A histidine near the end of a helix marks this site on an antibiotic biosynthesis monooxygenase from a Deltaproteobacteria bacterium. Around it lie hydrophobic side chains, a short strand and several charged residues. The binder was an antibody Fv, with a heavy chain (HC) and a light chain (LC). All structures and binding effects described here came from computation rather than experiment.

Target sequence: MALTKIIIERKIKPGMENEFKRLMQEVLSRAVHSDGFISGETLQSVDDPTLYVTISQWKDISFWNDWVNSTERKKRQEEYERILSEPTRILALRYE

Starting design: VH: EVQLQESGPSLVKPSQTLSLTCSVTGVSQGFVLQNWIRKFPGNKFEYMGYIYSEELIFYNPSLKSRISFTRDTSKNQFYLKLNSVTTEDTATYYCAILTLEIWGAGTTVTVSS VL: DVVMTQSPVSLPVSLGDQASISCRSSQSLDDDDGNAYVHWFLQKPGQSPKLLIYKVSKRQSGVPDRFSGSGSGTDFTFKISRVEAEDLGVYFCFQKSFEPPTFGGGTKLEIK

Modelled complex:
Amino acid sequence: MALTKIIIERKIKPGMENEFKRLMQEVLSRAVHSDGFISGETLQSVDDPTLYVTISQWKDISFWNDWVNSTERKKRQEEYERILSEPTRILALRYE
Amino acid sequence: EVQLQESGPSLVKPSQTLSLTCSVTGVSQGFVLQNWIRKFPGNKFEYMGYIYSEELIFYNPSLKSRISFTRDTSKNQFYLKLNSVTTEDTATYYCAILTLEIWGAGTTVTVSS
Amino acid sequence: DVVMTQSPVSLPVSLGDQASISCRSSQSLDDDDGNAYVHWFLQKPGQSPKLLIYKVSKRQSGVPDRFSGSGSGTDFTFKISRVEAEDLGVYFCFQKSFEPPTFGGGTKLEIK
């Protein structure tokens, strides 16, 4: 099993915290049912409260690719981008 | 490796509350989606619901007035409570994760007076 | 709730035969991307269910290639190209496209 860790960095526009949390919950409620999803969490930066980092684990990269390229997930990503001060950054990582 | 183990009583009297524990090992970080499924005599499965977090729980509508899920993240344990049981709740109860890839061994619960 | 109607209920075979199991849903399971979330499990006596096929046709890691799945919409099929003794047991289809997720009634694969 090629365990894959996904790190998503999102920096939200000031004042958009409630919209971000609502959108995050909507995306999470669908992501946890994706084939290959193992676990996830979202954390707020201590030094920059507008920076949120989602860390998730997947059985392998193919399951993440199926989810991230799904129609629903793409629609949600467009909604995210409207409330971000910078484009979303995604790192897909593998254990070496 | 990821492993699941159900525990709890094998015999419960009608009208009592059934309490089961699912212990998960081998998943180190974050929240997992933990599912409860039961199999009745006669090879009939019922998906009971899931818990991911206190804010993300699903109960099968057929059970929602009687069932609750909780968890203890420090012990990596998940709990099922099913109130007001009848003989129709006699089943083998399973916990599962990874979209039902990994299952516990199951625990058979008989509801009988 | 989505009803998964599985047939046959019992499937007697000889070792080496091809086996085919049908599952029909009460409504289309296809999403906007054309994906259906139909899984197939085997439960042997005294064991917990084992996932064989997920997302209609994808074989779970470690599952022999004699197992396959196909279908879309409301009609789904599971096949074993050559039945071996270790394949005997009860097969279940399962959908998670709609809540609550639901199982088929099972197909017992047994020796003639």
């Amino acid at each position: 099993m090629a365990l894959t860790k996904i790190i998503i960095e999102r920096k939200i526009k000031p004042g958009m915290e409630n919209e971000f949390k609502r959108l995050m919950q909507e995306v999470l409620s669908r992501a946890v049912h994706s084939d290959g999803f193992i676990s996830g969490e979202t954390l707020q930066s201590v030094d920059d409260p507008t920076l949120y980092v989602t860390i998730s684990q997947w059985k392998d990269i193919s399951f993440w690719n199926d989810w991230v390229n799904s129609t629903e997930r793409k629609k949600r990503q467009e909604e995210y981008e409207r409330i971000l001060s910078e484009p979303t950054r995604i790192l897909a990582l593998r254990y070496e | 490796e990821v492993q699941l183990q159900e525990s709890g009583p094998s015999l419960v009297k009608p009208s009592q509350t059934l309490s089961l524990t699912c212990s998960v090992t081998g998943v180190s970080q974050g929240f997992v989606l933990q599912n409860w499924i039961r199999k009745f005599p006669g090879n009939k499965f019922e998906y009971m619901g899931y818990i991911y977090s206190e804010e993300l729980i699903f109960y099968n509508p057929s059970l929602k007035s009687r069932i609750s899920f909780t968890r203890d993240t420090s012990k990596n344990q998940f709990y099922l409570k099913l109130n007001s049981v009848t003989t129709e709740d006699t089943a083998t109860y399973y916990c599962a994760i990874l979209t039902l890839e990994i299952w516990g061994a199951g625990t058979t619960v008989t509801v009988s007076s | 709730d989505v009803v998964m109607t599985q047939s046959p209920v019992s499937l007697p075979v000889s070792l080496g035969d091809q086996a085919s199991i049908s599952c029909r849903s009460s409504q289309s399971l296809d999403d906007d991307d054309g994906n259906a979330y139909v899984h197939w499990f085997l439960q042997k006596p005294g064991q917990s269910p084992k996932l064989l096929i997920y997302k209609v046709s994808k074989r779970q890691s470690g599952v022999p290639d004699r197992f396959s799945g196909s279908g879309s919409g409301t009609d789904f099929t599971f096949k074993i190209s050559r039945v071996e003794a270790e394949d005997l047991g009860v097969y279940f289809c399962f959908q998670k496209s709609f809540e609550p997720p639901t199982f088929g009634g099972g197909t017992k694969l047994e020796i003639k």

Numbering runs sequentially along each chain, not by an antibody scheme. Binder residues carry HC or LC, and unlabelled ones belong to the target.

At the start, HC Tyr50 packed against and hydrogen-bonded to that histidine, His33. HC Leu33, HC Tyr52 and HC Leu56 covered a patch formed by Leu28, Val32 and Phe37, while the light chain reached Asp35, Phe63, Asp66 and Thr71.

## HC Q29P/E101D

HC Q29P/E101D came out ahead of the starting design in the prediction and was carried forward. In CDR-H1, HC Gln29 had made a backbone hydrogen bond to Ser39, and in CDR-H3, HC Glu101 had formed a salt bridge with Lys59. Neither replacement held a steady contact, and HC Leu98 left Ile38.

However, HC Thr99 gained packing on Ser34 and hydrogen bonds to the backbone of Gly36 and Phe37. A better-seated CDR-H3 may explain the gain, though neither substitution can be credited alone.

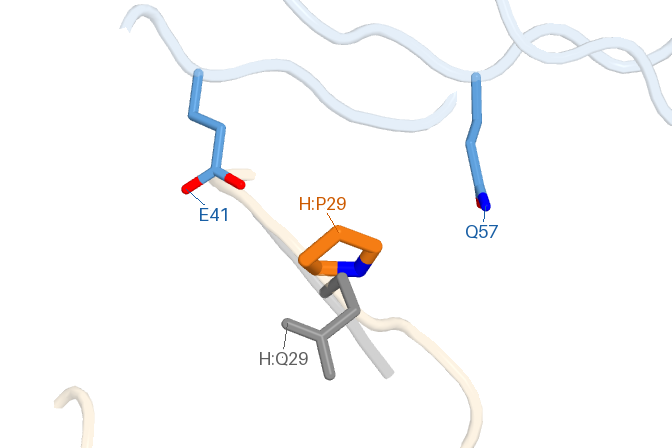
HC Q29P near Glu41 and Gln57, with the old side chain gray, the new one orange and target residues blue. Dashes in these pictures mark polar contacts in a single prediction; the discussion ignores those that don't recur across predictions.

## LC D32E

LC D32E left predicted binding about the same and was not kept. In CDR-L1, LC Asp32 had no stable partner, whereas glutamate, one carbon longer, reached Thr71 and paired with Lys75. An exposed salt bridge may barely repay the cost of shedding water.

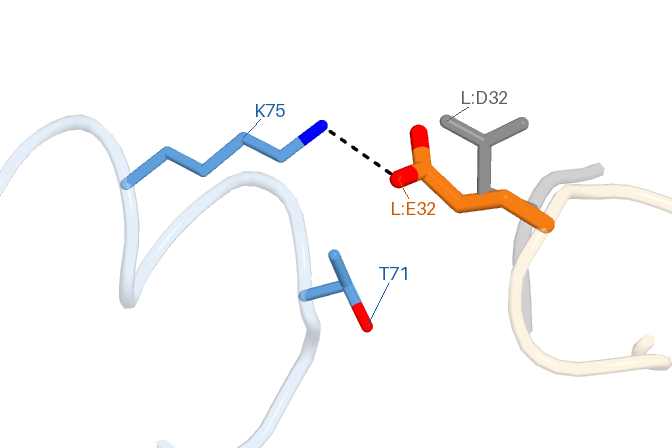
LC D32E with Thr71 and Lys75.

## HC T99N

HC T99N was predicted to weaken binding and was dropped. HC Thr99 had packed on His33, Ser34 and Phe37 while hydrogen-bonding to the backbone of Gly36 and Phe37. Asparagine managed only His33 packing and a bond to the Ser34 backbone, and HC Leu100 lost Gly36. Threonine's compact, branched shape probably fitted this loop better.

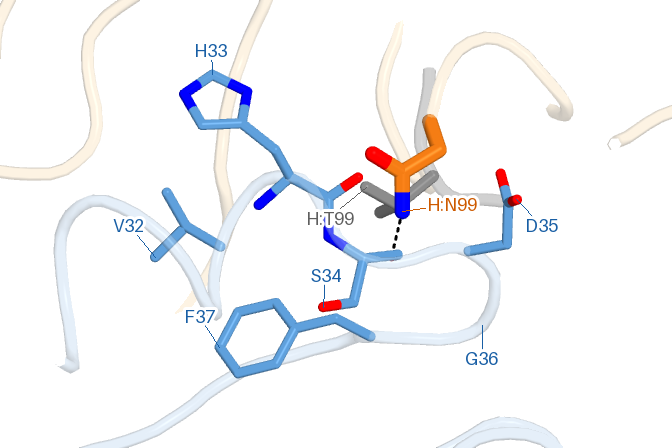
HC T99N beside the target stretch from Val32 to Phe37.

## HC Y52V

The prediction put HC Y52V behind the best design so far. In CDR-H2, HC Tyr52 had laid its ring on Leu28, Val32 and Phe37 and hydrogen-bonded to the Gly40 backbone. Valine touched only Gly40. New CDR-H1 contacts with Phe37, Ile38 and Ser39 apparently could not make up for the missing ring and weaker packing around His33.

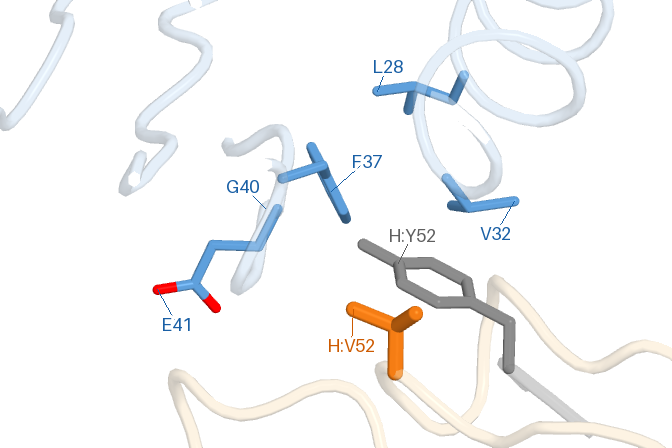
HC Y52V with Leu28, Val32, Phe37, Gly40 and Glu41.

## HC Y52F/T99N

HC Y52F/T99N also came out behind in the prediction. Phenylalanine preserved the hydrophobic packing but, lacking a hydroxyl, lost the Gly40 bond. HC Asn99 traded threonine's contacts for one bond to the Val32 backbone. Since HC T99N was unfavorable alone, the hydroxyl's value remained uncertain.

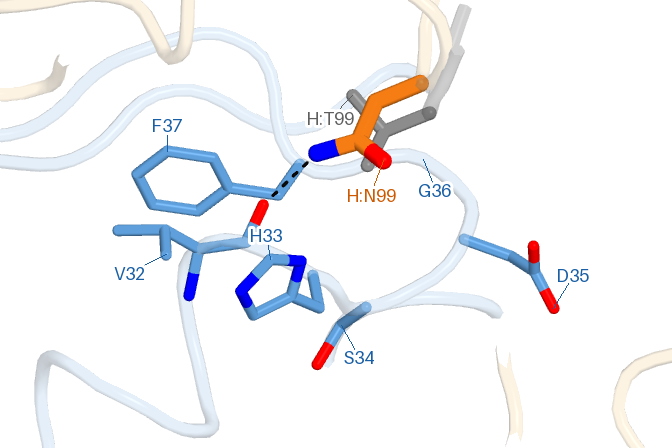
HC T99N near Val32, His33 and Phe37.

## HC Y50I

HC Y50I was predicted to weaken binding sharply. Isoleucine at this CDR-H2 position still packed on His33, as tyrosine had, although HC Leu33 lost its own contact there. That small difference hardly explains the penalty. Perhaps the flat ring suited the histidine better or supported neighboring binder residues.

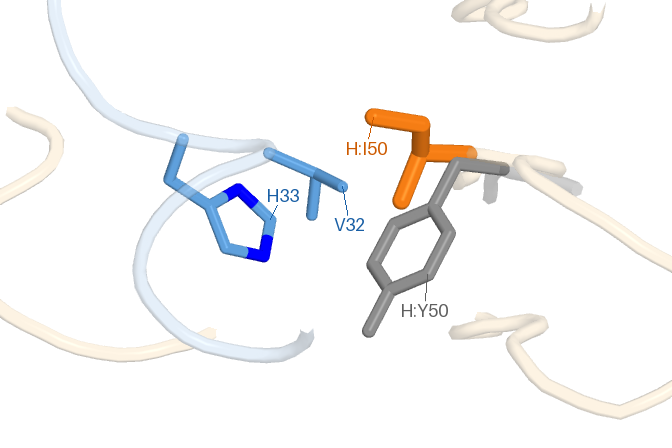
HC Y50I with Val32 and His33.

## HC F31Y/T99N and LC D33Y/S61V

Combining HC F31Y/T99N with LC D33Y/S61V put the variant far behind in the prediction. LC Asp33 had packed on Thr71 and hydrogen-bonded to both its side chain and backbone, but tyrosine only grazed it. HC Asn99 bonded to the Val32 and Phe37 backbone without threonine's packing, and LC Lys96 lost its salt bridge with Asp35.

HC Tyr31 retained the backbone bond to Gly40, and LC position 61 made no lasting contact either way. Losing the Thr71 bonds plausibly added to the cost of HC T99N.

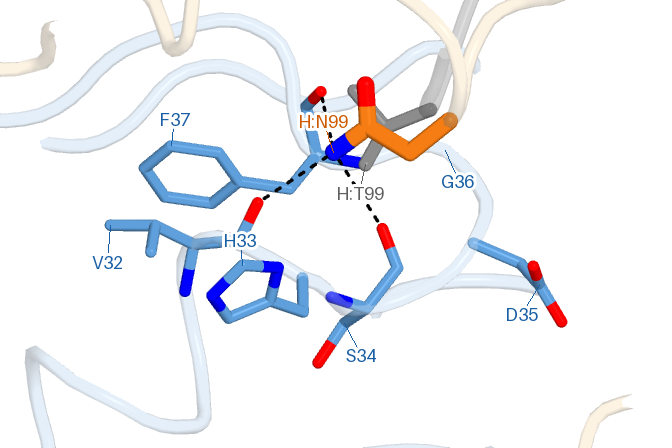
HC T99N alongside Val32, Asp35 and Phe37.

## HC L33V/E55D

Predicted binding weakened with HC L33V/E55D. HC Leu33 had packed on Val32 and His33, while valine met Val32 and Phe37. In CDR-H2, HC Glu55 had made a backbone hydrogen bond to Gln25, which aspartate scarcely touched. Either shortening could have been responsible, and new contacts from HC Tyr50 to Val32 and LC Glu99 to His33 did not compensate.

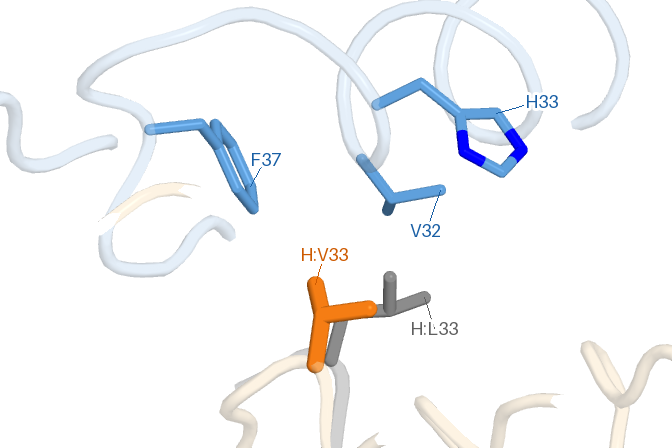
HC L33V with Val32, His33 and Phe37.

## LC K55Y

LC K55Y fell far behind in the prediction. In CDR-L2, LC Lys55 had been in only loose contact with Asp35 and Asp66. Tyrosine packed on Asp35, LC Lys58 picked up a salt bridge with Asp66, and HC Leu100 lost Gly36. These contacts do not readily explain so large a drop, but removing a positive charge near two aspartates may have been costly.

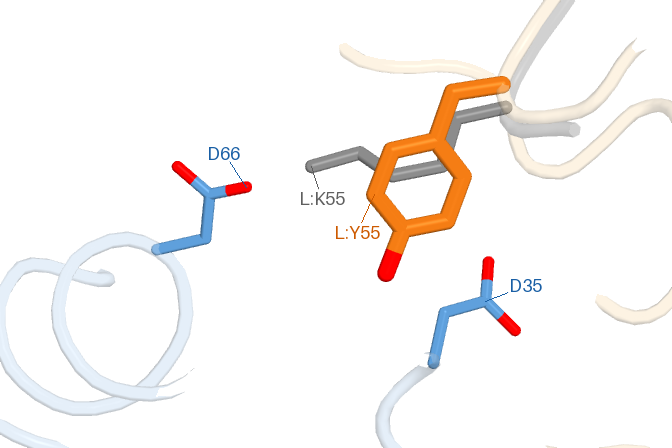
LC K55Y with Asp35 and Asp66.

## HC P29T/G30F/F31L/L100H

HC P29T/G30F/F31L/L100H brought a large predicted loss of binding. Threonine, like proline, found no steady partner, and phenylalanine in place of the non-contacting glycine merely brushed Glu41. HC Leu31 lost the backbone bond to Gly40. HC Leu100 had packed on Gly36, Ile38 and Lys59, but histidine kept only Ile38.

Despite a few gains elsewhere, HC Leu33 and HC Thr99 both came off His33, suggesting that the altered loops sat less snugly.

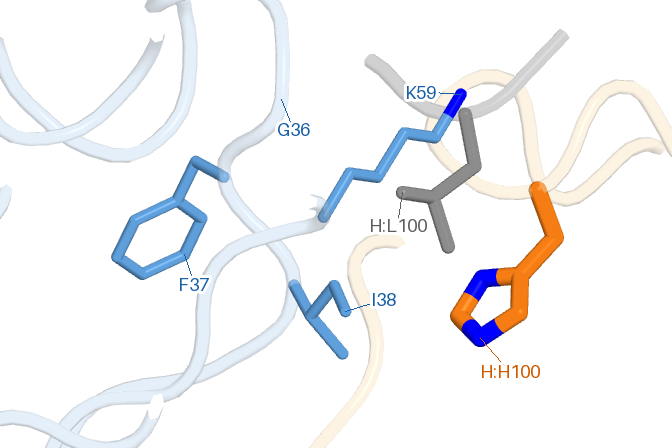
HC L100H with Gly36, Phe37, Ile38 and Lys59.

## HC F31N and LC D32E/Q60E/K96Y

HC F31N with LC D32E/Q60E/K96Y was predicted to strengthen binding and became the best design so far. HC Asn31 kept the Gly40 backbone bond, and LC Glu32 again reached Thr71 and Lys75. In CDR-L2, LC Glu60 turned a glancing contact with Lys59 into a salt bridge. In CDR-L3, LC Tyr96 packed on and hydrogen-bonded to Asp35, replacing lysine's salt bridge there and its bond to the His33 backbone. HC Ser28 also gained a bond to Gln57.

Better charge matching may have helped, but LC D32E alone had made little difference, and the other substitutions were not isolated.

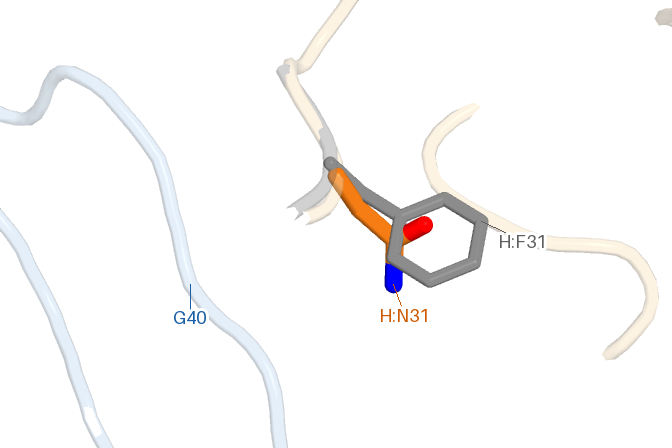
HC F31N beside Gly40.

## HC L56P

With HC L56P, the design came out behind in the prediction. HC Leu56 had packed on Leu28 and Ser29, whereas proline reached only Leu28, and HC Glu55 lost its backbone bond to Gln25. Proline's shorter reach and constrained backbone probably suited this part of CDR-H2 poorly.

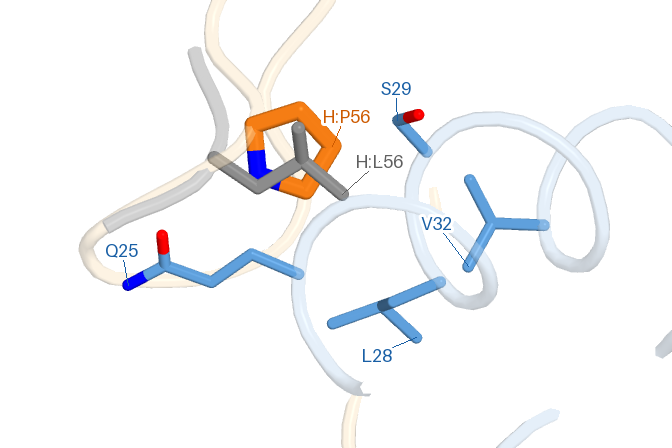
HC L56P with Gln25, Leu28, Ser29 and Val32.

## HC L98W

HC L98W came out ahead in the prediction and was kept. HC Leu98, in CDR-H3, had no steady target contact. Tryptophan packed on Ile38 and Lys59 and hydrogen-bonded to the Ile38 backbone. Its broad ring, which carries a hydrogen-bond donor, seemed to fill unused space, outweighing the lost bonds from HC Ser28 to Gln57 and HC Asn31 to Gly40.

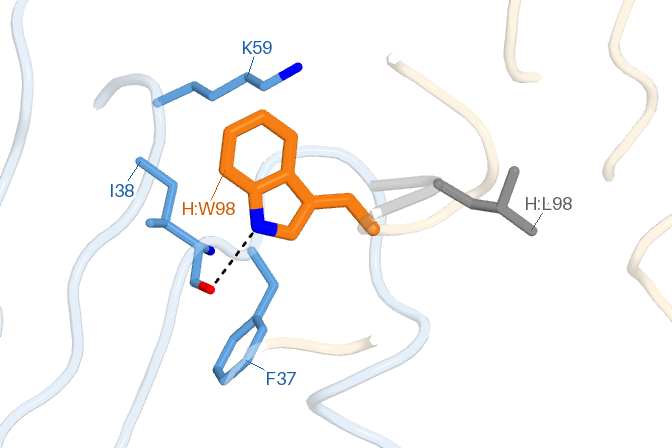
HC L98W with Phe37, Ile38 and Lys59.

## HC L33R/Y52R

HC L33R/Y52R was predicted to weaken binding greatly. The original residues had together covered Leu28, Val32, His33 and Phe37. The variant could not be placed reliably on the target, so its contacts are unknown. Two positive charges were probably a poor match for this largely hydrophobic patch.

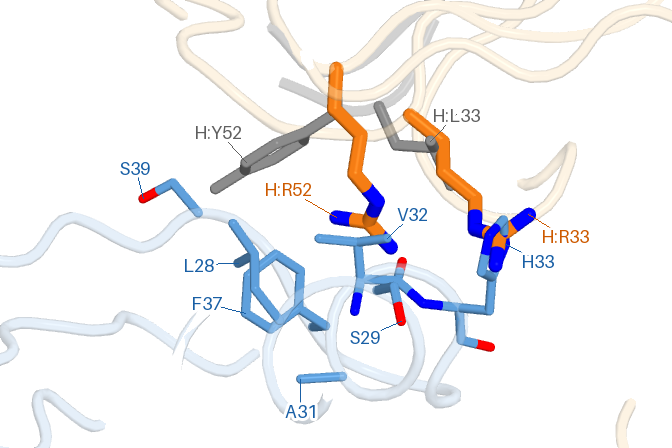
HC L33R/Y52R laid onto the earlier design's pose, near Leu28, Val32, His33 and Phe37.

## LC K55R

The prediction was essentially level for LC K55R, so lysine stayed. By now LC Lys55 formed a salt bridge with Asp66, and arginine did the same. Together with the tyrosine result, this suggested that charge mattered more here than exact shape.

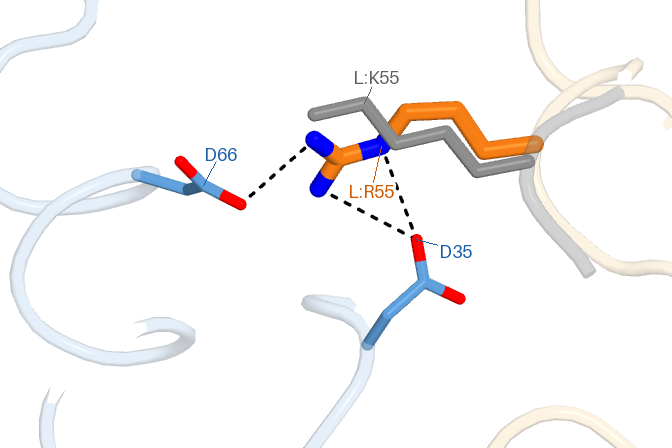
LC K55R with Asp35 and Asp66.

## HC V32W/L56V

HC V32W/L56V landed far behind in the prediction. In CDR-H1, tryptophan only skimmed Ile38 and Ser39, little more than valine had done. HC Leu56 had packed on Leu28, Ser29 and Val32, but HC Val56 barely reached Leu28. The bonds from HC Tyr50 to His33 and HC Glu55 to Gln25 disappeared, as did HC Trp98's packing on Lys59. Lost packing and added bulk could both have contributed.

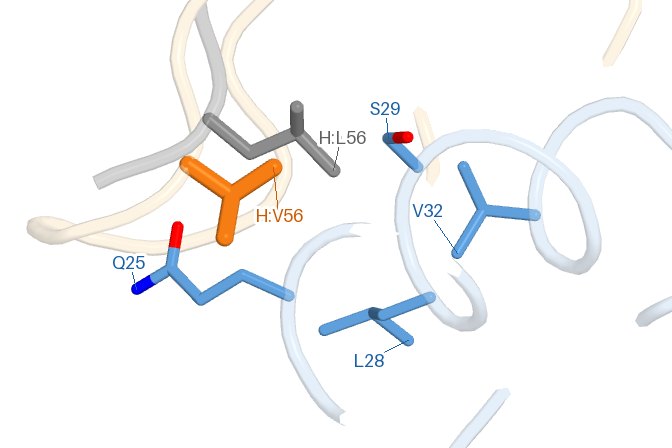
HC L56V with Gln25, Leu28, Ser29 and Val32.

## What this target wants

The best design overall carried HC Q29P/F31N/L98W/E101D and LC D32E/Q60E/K96Y. It came out far ahead of the start in the prediction, with a confidently modelled interface.

Final design: VH: EVQLQESGPSLVKPSQTLSLTCSVTGVSPGNVLQNWIRKFPGNKFEYMGYIYSEELIFYNPSLKSRISFTRDTSKNQFYLKLNSVTTEDTATYYCAIWTLDIWGAGTTVTVSS VL: DVVMTQSPVSLPVSLGDQASISCRSSQSLDDEDGNAYVHWFLQKPGQSPKLLIYKVSKRESGVPDRFSGSGSGTDFTFKISRVEAEDLGVYFCFQYSFEPPTFGGGTKLEIK

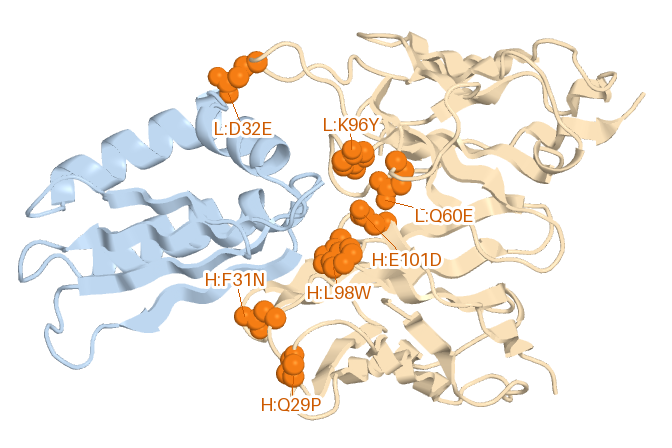
The final complex, with the target pale blue, the binder pale orange and side chains that differ from the start as orange spheres.

The predictions favored an aromatic and hydrophobic core: HC Tyr50 on His33, HC Tyr52 across Leu28, Val32 and Phe37, and leucines at HC 33 and HC 56 alongside. In CDR-H3, they favored tryptophan at HC 98 against Ile38 and Lys59, with compact threonine at HC 99.

Around that core, the clearest predicted preference was for lysine or arginine at LC 55, facing Asp66. The final model also placed LC Asp33 on Thr71, LC Tyr54 on Asp35 and Phe63, and LC Tyr96 on Asp35, with salt bridges from LC Glu32 to Lys75 and HC Asp101 to Lys59. The individual value of these contacts was less certain.

The predictions argued against shrinking the core side chains, putting arginines on the hydrophobic patch, placing proline at HC 56 or asparagine at HC 99, and swapping the charge at LC 55 for tyrosine.